# Designing a nanobody against a pentapeptide repeat protein

The target is a pentapeptide repeat-containing protein from an unclassified Synechococcus, possibly just one domain of it.

Target sequence: ARLIGADLSRANLSQANLSGADLSEAKLSEANLSQANLSEADLSGANLSKANLSGANLSGADLSRADLRGANLRGAKLGGTNLKGANLWGAKLSPGWDQFADLKGAILPDGAIHP

Starting nanobody, numbered sequentially along the chain: QVQLVESGGGLVQAGGSLRLSCAASGRTFSRYAMAWFRQAPGKEREFVAAVSIHDRTEYADSVKGRFTISRDNAKNTVFLQMNSLKPEDTAVYYCAAGYVNYDLTSEEGYSYWGQGTQVTVSS

Modelled complex:
Amino acid sequence: ARLIGADLSRANLSQANLSGADLSEAKLSEANLSQANLSEADLSGANLSKANLSGANLSGADLSRADLRGANLRGAKLGGTNLKGANLWGAKLSPGWDQFADLKGAILPDGAIHP
Amino acid sequence: QVQLVESGGGLVQAGGSLRLSCAASGRTFSRYAMAWFRQAPGKEREFVAAVSIHDRTEYADSVKGRFTISRDNAKNTVFLQMNSLKPEDTAVYYCAAGYVNYDLTSEEGYSYWGQGTQVTVSS
């Protein structure tokens, strides 16, 4: 797909409709994705370190092995989101964020590894 | 796209048991929450039972202790075991699936619905 591995570091993608997009391995560090629709997007292996994902719809998205260190995920929809092996160290999240996402092997915001 | 097909309904006497099955096709089943809802004639559809992707379950108060929801991710199937059935359980039972973000008991989170299977409990 067109966006595999794309360099979108620090891009302003707030409120963008990226549902179903193939963004695997994209470089999105420090990107503004606030309130973006990323439902069912492939973000596997993407670099989202320090990205603003506040309020984003990540339902059903694949974030496996993604780098989310320091990302702002407050208010994000994470139902059915694949976060297997993702690195969430230092990420900011709303209470209850982990109830509906798949977290096996993820590094949690406090640095613990989810079993 | 997910297609959901229910089976196992039928006529049963009060006090009896039925097991409903819901086979799912299409996308990755294991990342959906799955639920059963039911609708009796002349009534609004109501929540019965749900199971999350982490196997956490919720039940309507009217069925607690009598009904059990379970899922088999290898077979893409969700089940509803219904014991100690009462005439009040008579309804069309619907299987539902979705990316639930907040509340397993609300219809809002379920995007995919089966066609329903009739359960009739005679007194």

Every structure and binding outcome here comes from computer prediction, not from measurement.

## The binder's CDR loops

Trial 1 makes two CDR1 swaps, R27N and R31T. The starting design has no reliable pose, so neither arginine has known contacts. What do the swaps do to predicted binding?

Result: They weaken it, and the starting design remains the running best. The variant cannot be placed reliably either, so no contacts explain the drop.

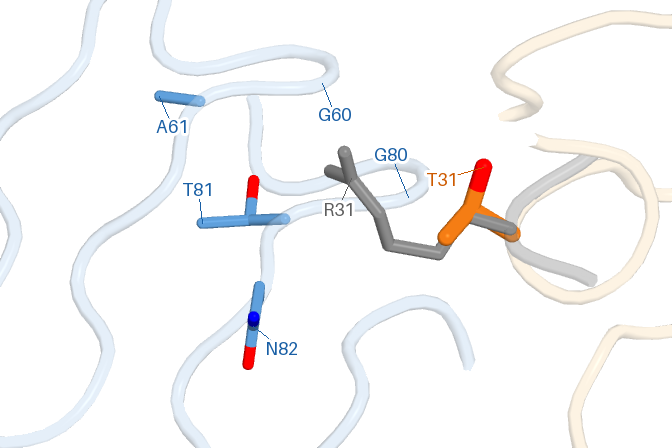
R31T near target G60, A61 and G80, with the old side chain gray, the new one orange and target residues blue. Here and below, any dashes link polar atoms that lie close in one sampled model; the text goes by what most predictions agree on, which may be fewer bonds.

Trial 2 tries Y102K in CDR3, replacing a tyrosine whose partners are also unknown. Is this variant predicted to bind worse than the running best?

Result: No, they are comparable, and Y102 stays. Trading an aromatic ring for a positive charge leaves the pose unresolved.

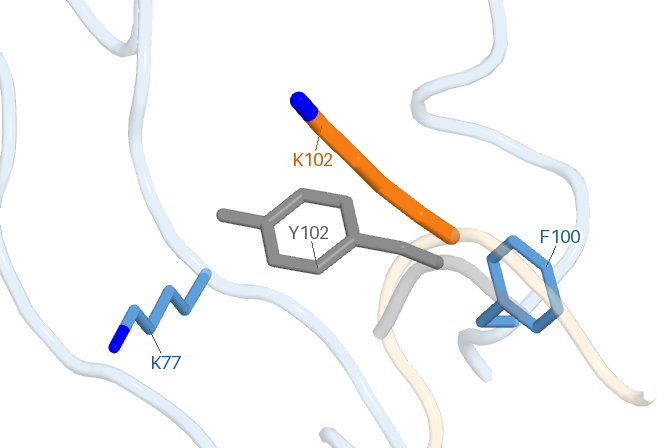
Y102K with target K77 and F100.

Trial 3 changes the neighboring CDR3 asparagine, still without assigned contacts, to tryptophan. Is predicted binding lost with N101W?

Result: Yes, it declines, and N101 is kept. The large ring may suit this spot less than a small amide, but there is no dependable pose to check.

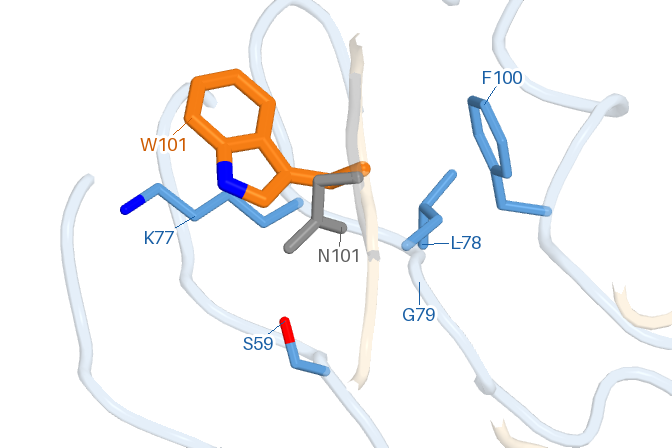
N101W with target S59, K77, L78 and G79.

Trial 4 moves to CDR2 with H54N, where the histidine has no established partner. Would adopting this variant improve our hit against the target?

Result: Yes, it is a predicted improvement and becomes the running best. A credible pose appears, with N54 hydrogen bonding to the backbone of target A101. A compact amide may fit against that loop more easily than a histidine ring.

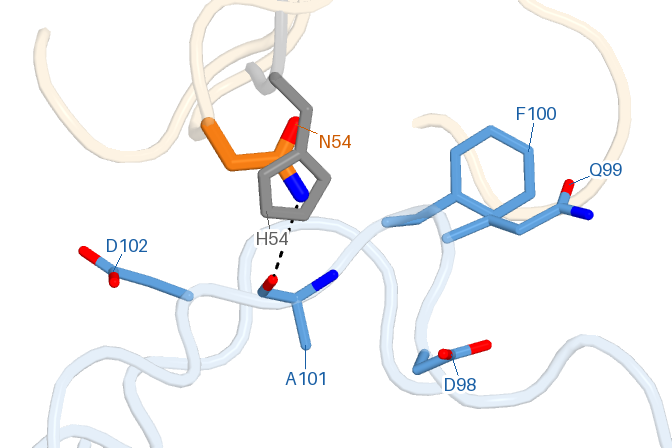
H54N beside the target loop from D98 to D102.

## CDR1 and its neighbors at the target's glycines

Trial 5 combines T28K and R31Q in CDR1. T28 has no consistent contact, while R31 rests against target G80. What does the pair do to modelled binding?

Result: It strengthens binding, and both swaps carry forward. K28 hydrogen bonds to the backbone of target G60, and Q31 to the backbone of target G60, A61 and G80. Elsewhere, binder R56 loses its hydrogen bond to the target Q99 backbone, and binder Y99 leaves target G79. Glycine leaves backbone exposed to polar partners, which probably explains the net gain, though the credit cannot be divided between the swaps.

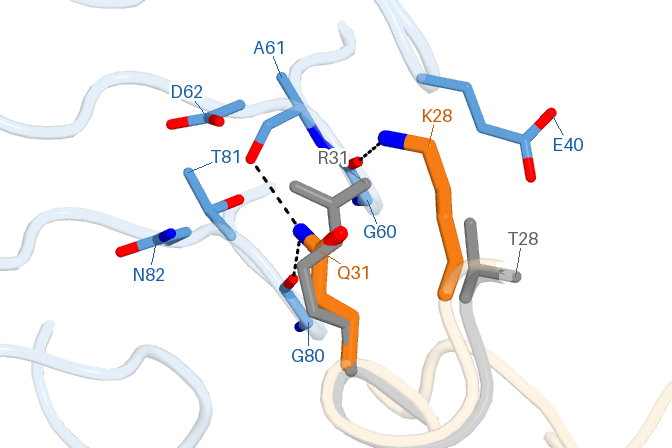
R31Q and T28K with target E40, G60, A61 and G80.

Trial 6 pairs K28P with I53S in CDR2. K28 bonds to the target G60 backbone, and I53 nestles against target G80, F100, A101 and D102. Is the variant expected to bind worse than the running best?

Result: Yes, far worse, so both swaps are dropped. The pose becomes uncertain. Proline cannot donate a hydrogen bond, and serine offers little of isoleucine's nonpolar surface, so either could be responsible.

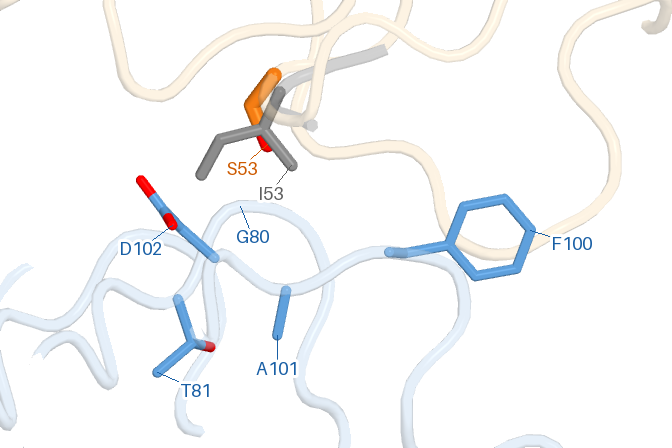
I53S overlaid on the earlier design's pose, with target G80, F100, A101 and D102.

Trial 7 tries N101Q. In the current pose, binder N101 lies against target K77 and hydrogen bonds to the backbone of target L78 and G79. Is predicted binding lost?

Result: No, it is gained, giving a new running best. Q101 retains those contacts and adds a hydrogen bond to target S59. Glutamine has the same amide on a chain one carbon longer, which likely supplies the reach without tryptophan's bulk.

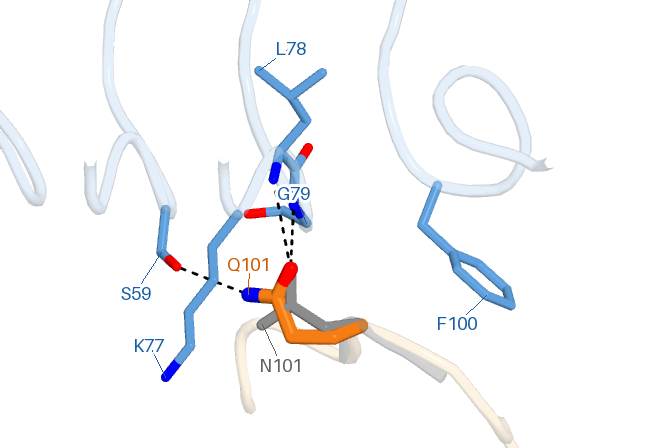
N101Q with target S59, K77, L78 and G79.

Trial 8 combines K28Q with Y99A in CDR3. K28 now touches target E40 as well as bonding to the G60 backbone. Binder Y99 hydrogen bonds to target E40 and lies across E40, S59 and G60. Would this variant improve our hit?

Result: No, it is a large predicted setback, and the running best stands. No reliable pose remains. Losing a positive charge near target E40 could hurt, as could losing the tyrosine, and this trial cannot separate them.

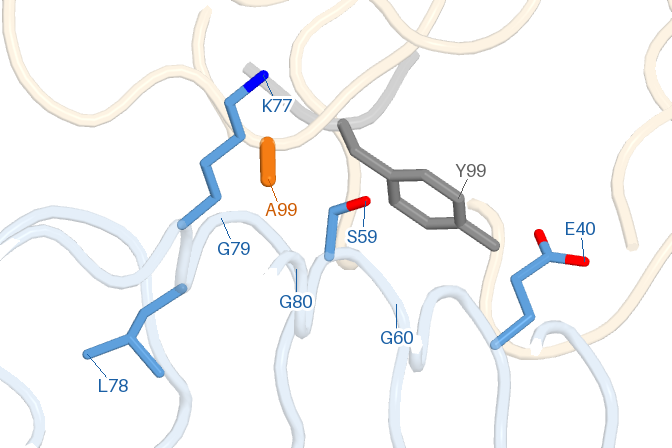
Y99A with target E40, S59, G60 and G79.

## Around target F100 and E40

Trial 9 makes the swap Y102F. Binder Y102 only grazes target Q99 and F100. What does removing its hydroxyl do to predicted binding?

Result: Nothing notable; binding holds steady and Y102 stays. The phenylalanine just brushes target F100. This position seems peripheral, consistent with the earlier indifference to lysine.

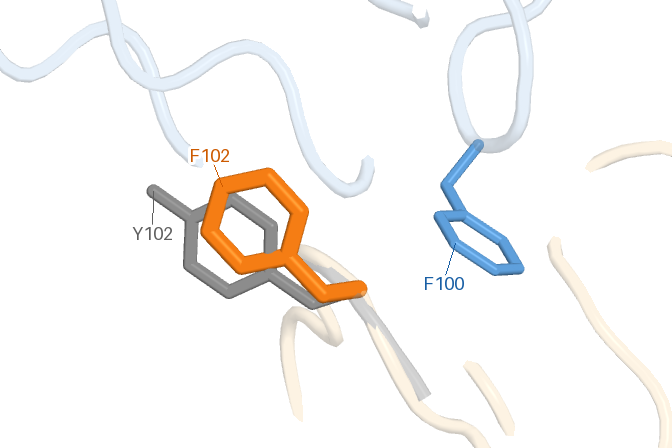
Y102F beside target F100.

Trial 10 combines Y32R in CDR1 with N54Q in CDR2. Y32 makes only slight contact with target E40, and N54 now hydrogen bonds to the backbone of target Q99 and A101. Is the variant predicted to bind worse than the running best?

Result: No, it is better, and both swaps carry forward. R32 forms a salt bridge with target E40, while Q54 bonds to the backbone of target D98 and A101. Pairing opposite charges is a plausible source of the gain, but the longer amide may also contribute.

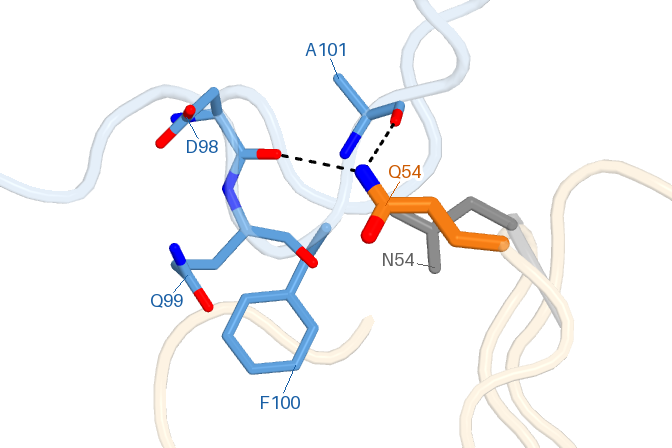
N54Q with target D98, Q99, F100 and A101.

Trial 11 tests Q31V, replacing the glutamine that hydrogen bonds to the backbone of target G60, A61 and G80. Is modelled binding lost?

Result: Yes, it declines sharply, so Q31 stays. Valine merely leans on target G80. Its short, nonpolar side chain cannot hydrogen bond, which suggests that the amide's links between the two target loops matter greatly.

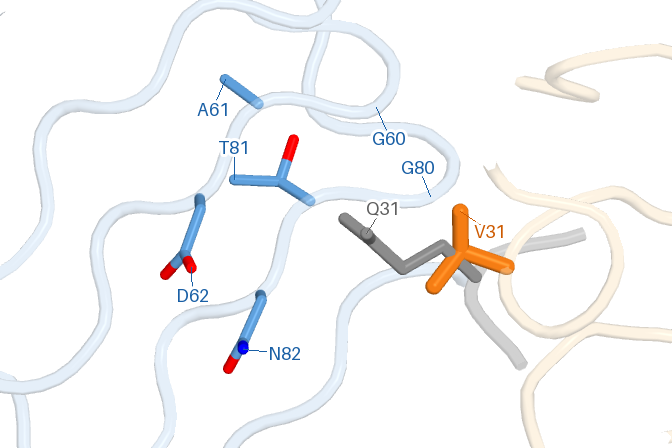
Q31V with target G60, A61 and G80.

Trial 12 tries Y99F, at the binder tyrosine that bonds to target E40 and covers E40, S59 and G60. Would this variant improve our hit?

Result: No, it is a major predicted setback, and Y99 is retained. The binder can no longer be placed with confidence. Only the hydroxyl is gone, so its hydrogen bond to target E40 is probably central. The same swap matters little at binder position 102, where the tyrosine has no such partner.

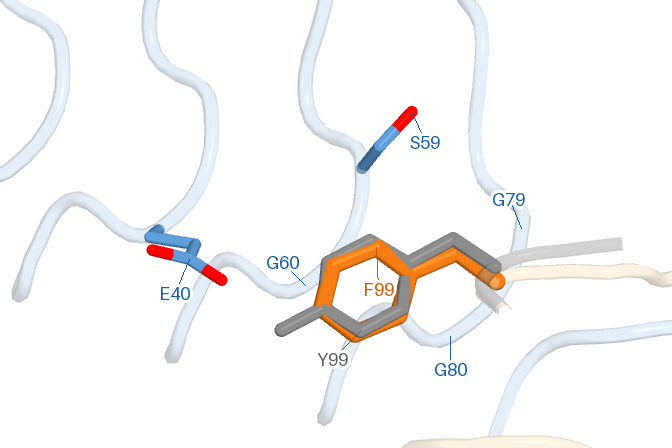
Y99F overlaid on the earlier design's pose, with target E40, S59 and G60.

Trial 13 pairs K28R with Q54D. K28 contacts target E40 and the G60 backbone, while Q54 bonds to the backbone of target D98 and A101. What do these swaps do to expected binding?

Result: They weaken it greatly, and neither is kept. The pose is again uncertain. Aspartate brings negative charge close to target D98 and D102 and cannot donate hydrogen bonds as an amide does. Arginine keeps lysine's charge but is bulkier, so it too may be at fault.

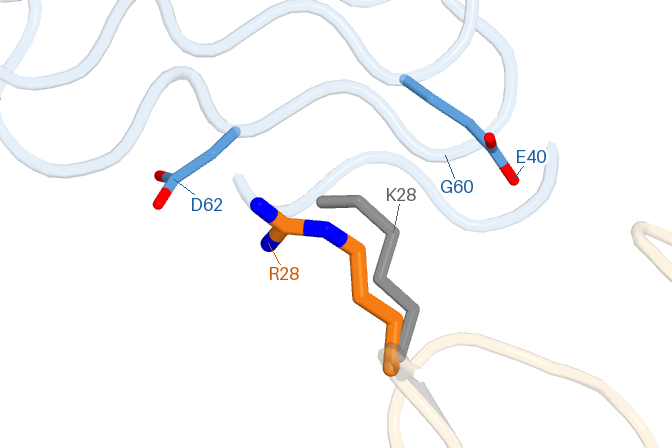
K28R overlaid on the earlier design's pose, with target E40, G60 and D62.

## CDR3 and CDR2 on the target's loops

Trial 14 combines Y99R and Q101G. Binder Y99 sits on target E40, S59 and G60, while binder Q101 touches target K77 and bonds to S59 and the L78 and G79 backbone. Is the variant predicted to bind worse than the running best?

Result: Yes, much worse, and both swaps are discarded. No trustworthy pose emerges. Arginine could in principle pair with target E40, but it lacks tyrosine's ring, and glycine removes the neighboring amide entirely. Either change could explain the fall.

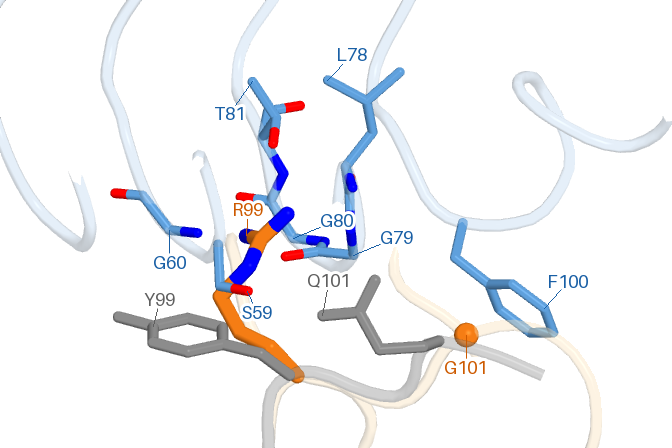
Y99R and Q101G overlaid on the earlier design's pose, with target S59, G60, L78 and G79.

Trial 15 tests I53L, at the isoleucine that fits against target G80, F100, A101 and D102. Is predicted binding lost?

Result: No, it is preserved, and the running best keeps I53. Leucine still meets target G80, F100 and A101, though not D102. Nonpolar bulk of this size seems to matter more than its exact branching.

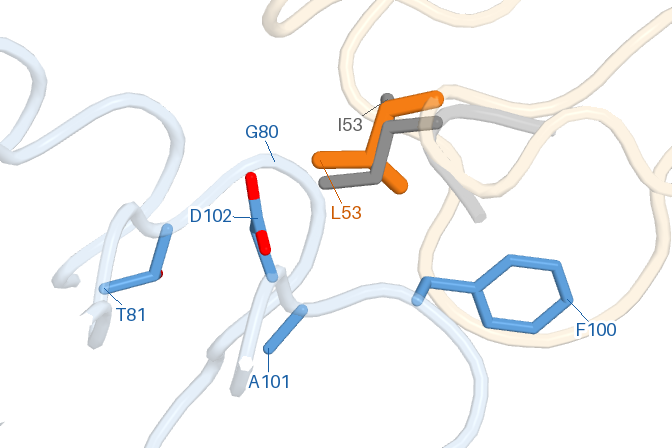
I53L with target G80, F100, A101 and D102.

Trial 16 restores the original histidine with Q54H, replacing the glutamine bonded to the backbone of target D98 and A101. Would this variant improve our hit?

Result: No, it is a large predicted setback, so Q54 stays. H54 bonds to the target A101 backbone but not to D98. Binder Q31 loses its bond to target A61, and I53 loses touch with target G80 and D102, although binder Y99 gains contact with target G79. The ring appears to shift the wider interface, which fits the earlier benefit of replacing it.

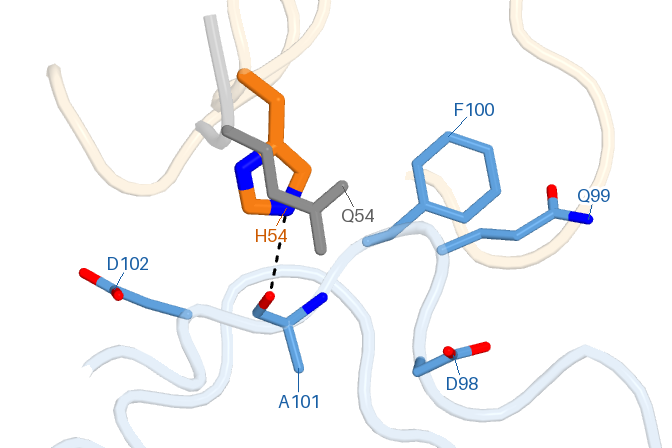
Q54H with target D98, F100, A101 and D102.

Trial 17 tries Y99S, again at the binder tyrosine that bonds to target E40 and lies over S59 and G60. What does it do to modelled binding?

Result: It weakens binding severely, and Y99 stays. The pose cannot be resolved. Serine has a hydroxyl but is probably too short to reach target E40 or cover that surface. Together with Y99F, this suggests that both ring and hydroxyl are needed.

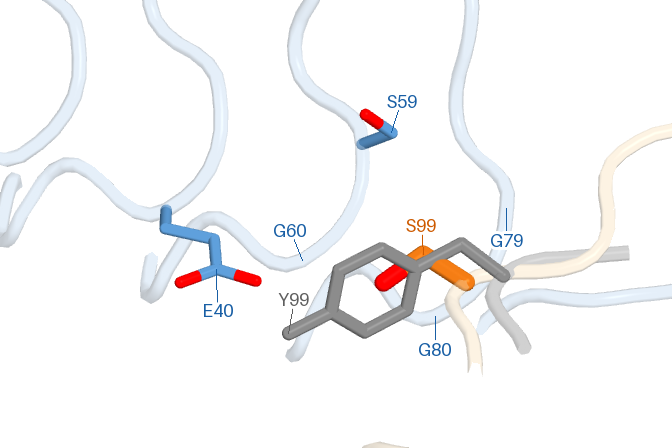
Y99S overlaid on the earlier design's pose, with target E40, S59 and G60.

## The whole interface

The overall best is the trial 10 design, carrying T28K, R31Q, Y32R, H54Q and N101Q. It is predicted to bind far better than the start, with a confidently modelled interface.

Final sequence: QVQLVESGGGLVQAGGSLRLSCAASGRKFSQRAMAWFRQAPGKEREFVAAVSIQDRTEYADSVKGRFTISRDNAKNTVFLQMNSLKPEDTAVYYCAAGYVQYDLTSEEGYSYWGQGTQVTVSS

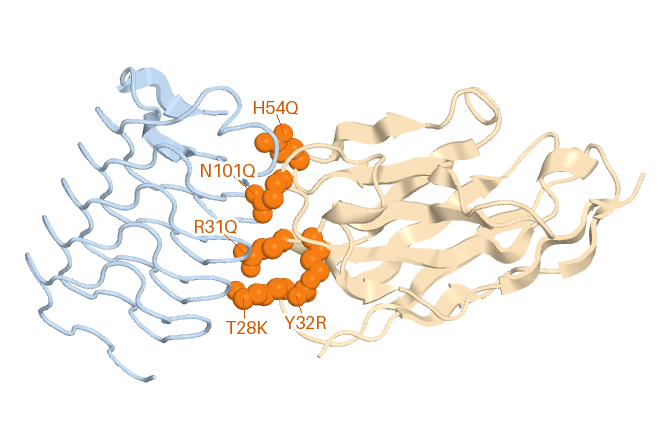
The final complex, with the target pale blue, the binder pale orange and side chains that differ from the start as orange spheres.

The predictions favor a binder that meets this target's exposed loop backbone with neutral amides. Binder Q31 links target G60, A61 and G80, Q54 holds D98 and A101, and Q101 holds L78 and G79 while reaching S59. Binder R56 also bonds to the target Q99 backbone.

Around target E40, they favor tyrosine at binder position 99, accompanied by R32 and K28, although those two positive residues are never tested alone. At target F100, they favor nonpolar cover from isoleucine or leucine at binder position 53, alongside the untested V100 and L104. Binder position 102 appears tolerant.

The predictions argue against valine at binder position 31, histidine at 54, tryptophan at 101, and phenylalanine or serine at 99. Aspartate at 54, serine at 53 and glycine at 101 also look risky, though each fares poorly only in combination with another swap.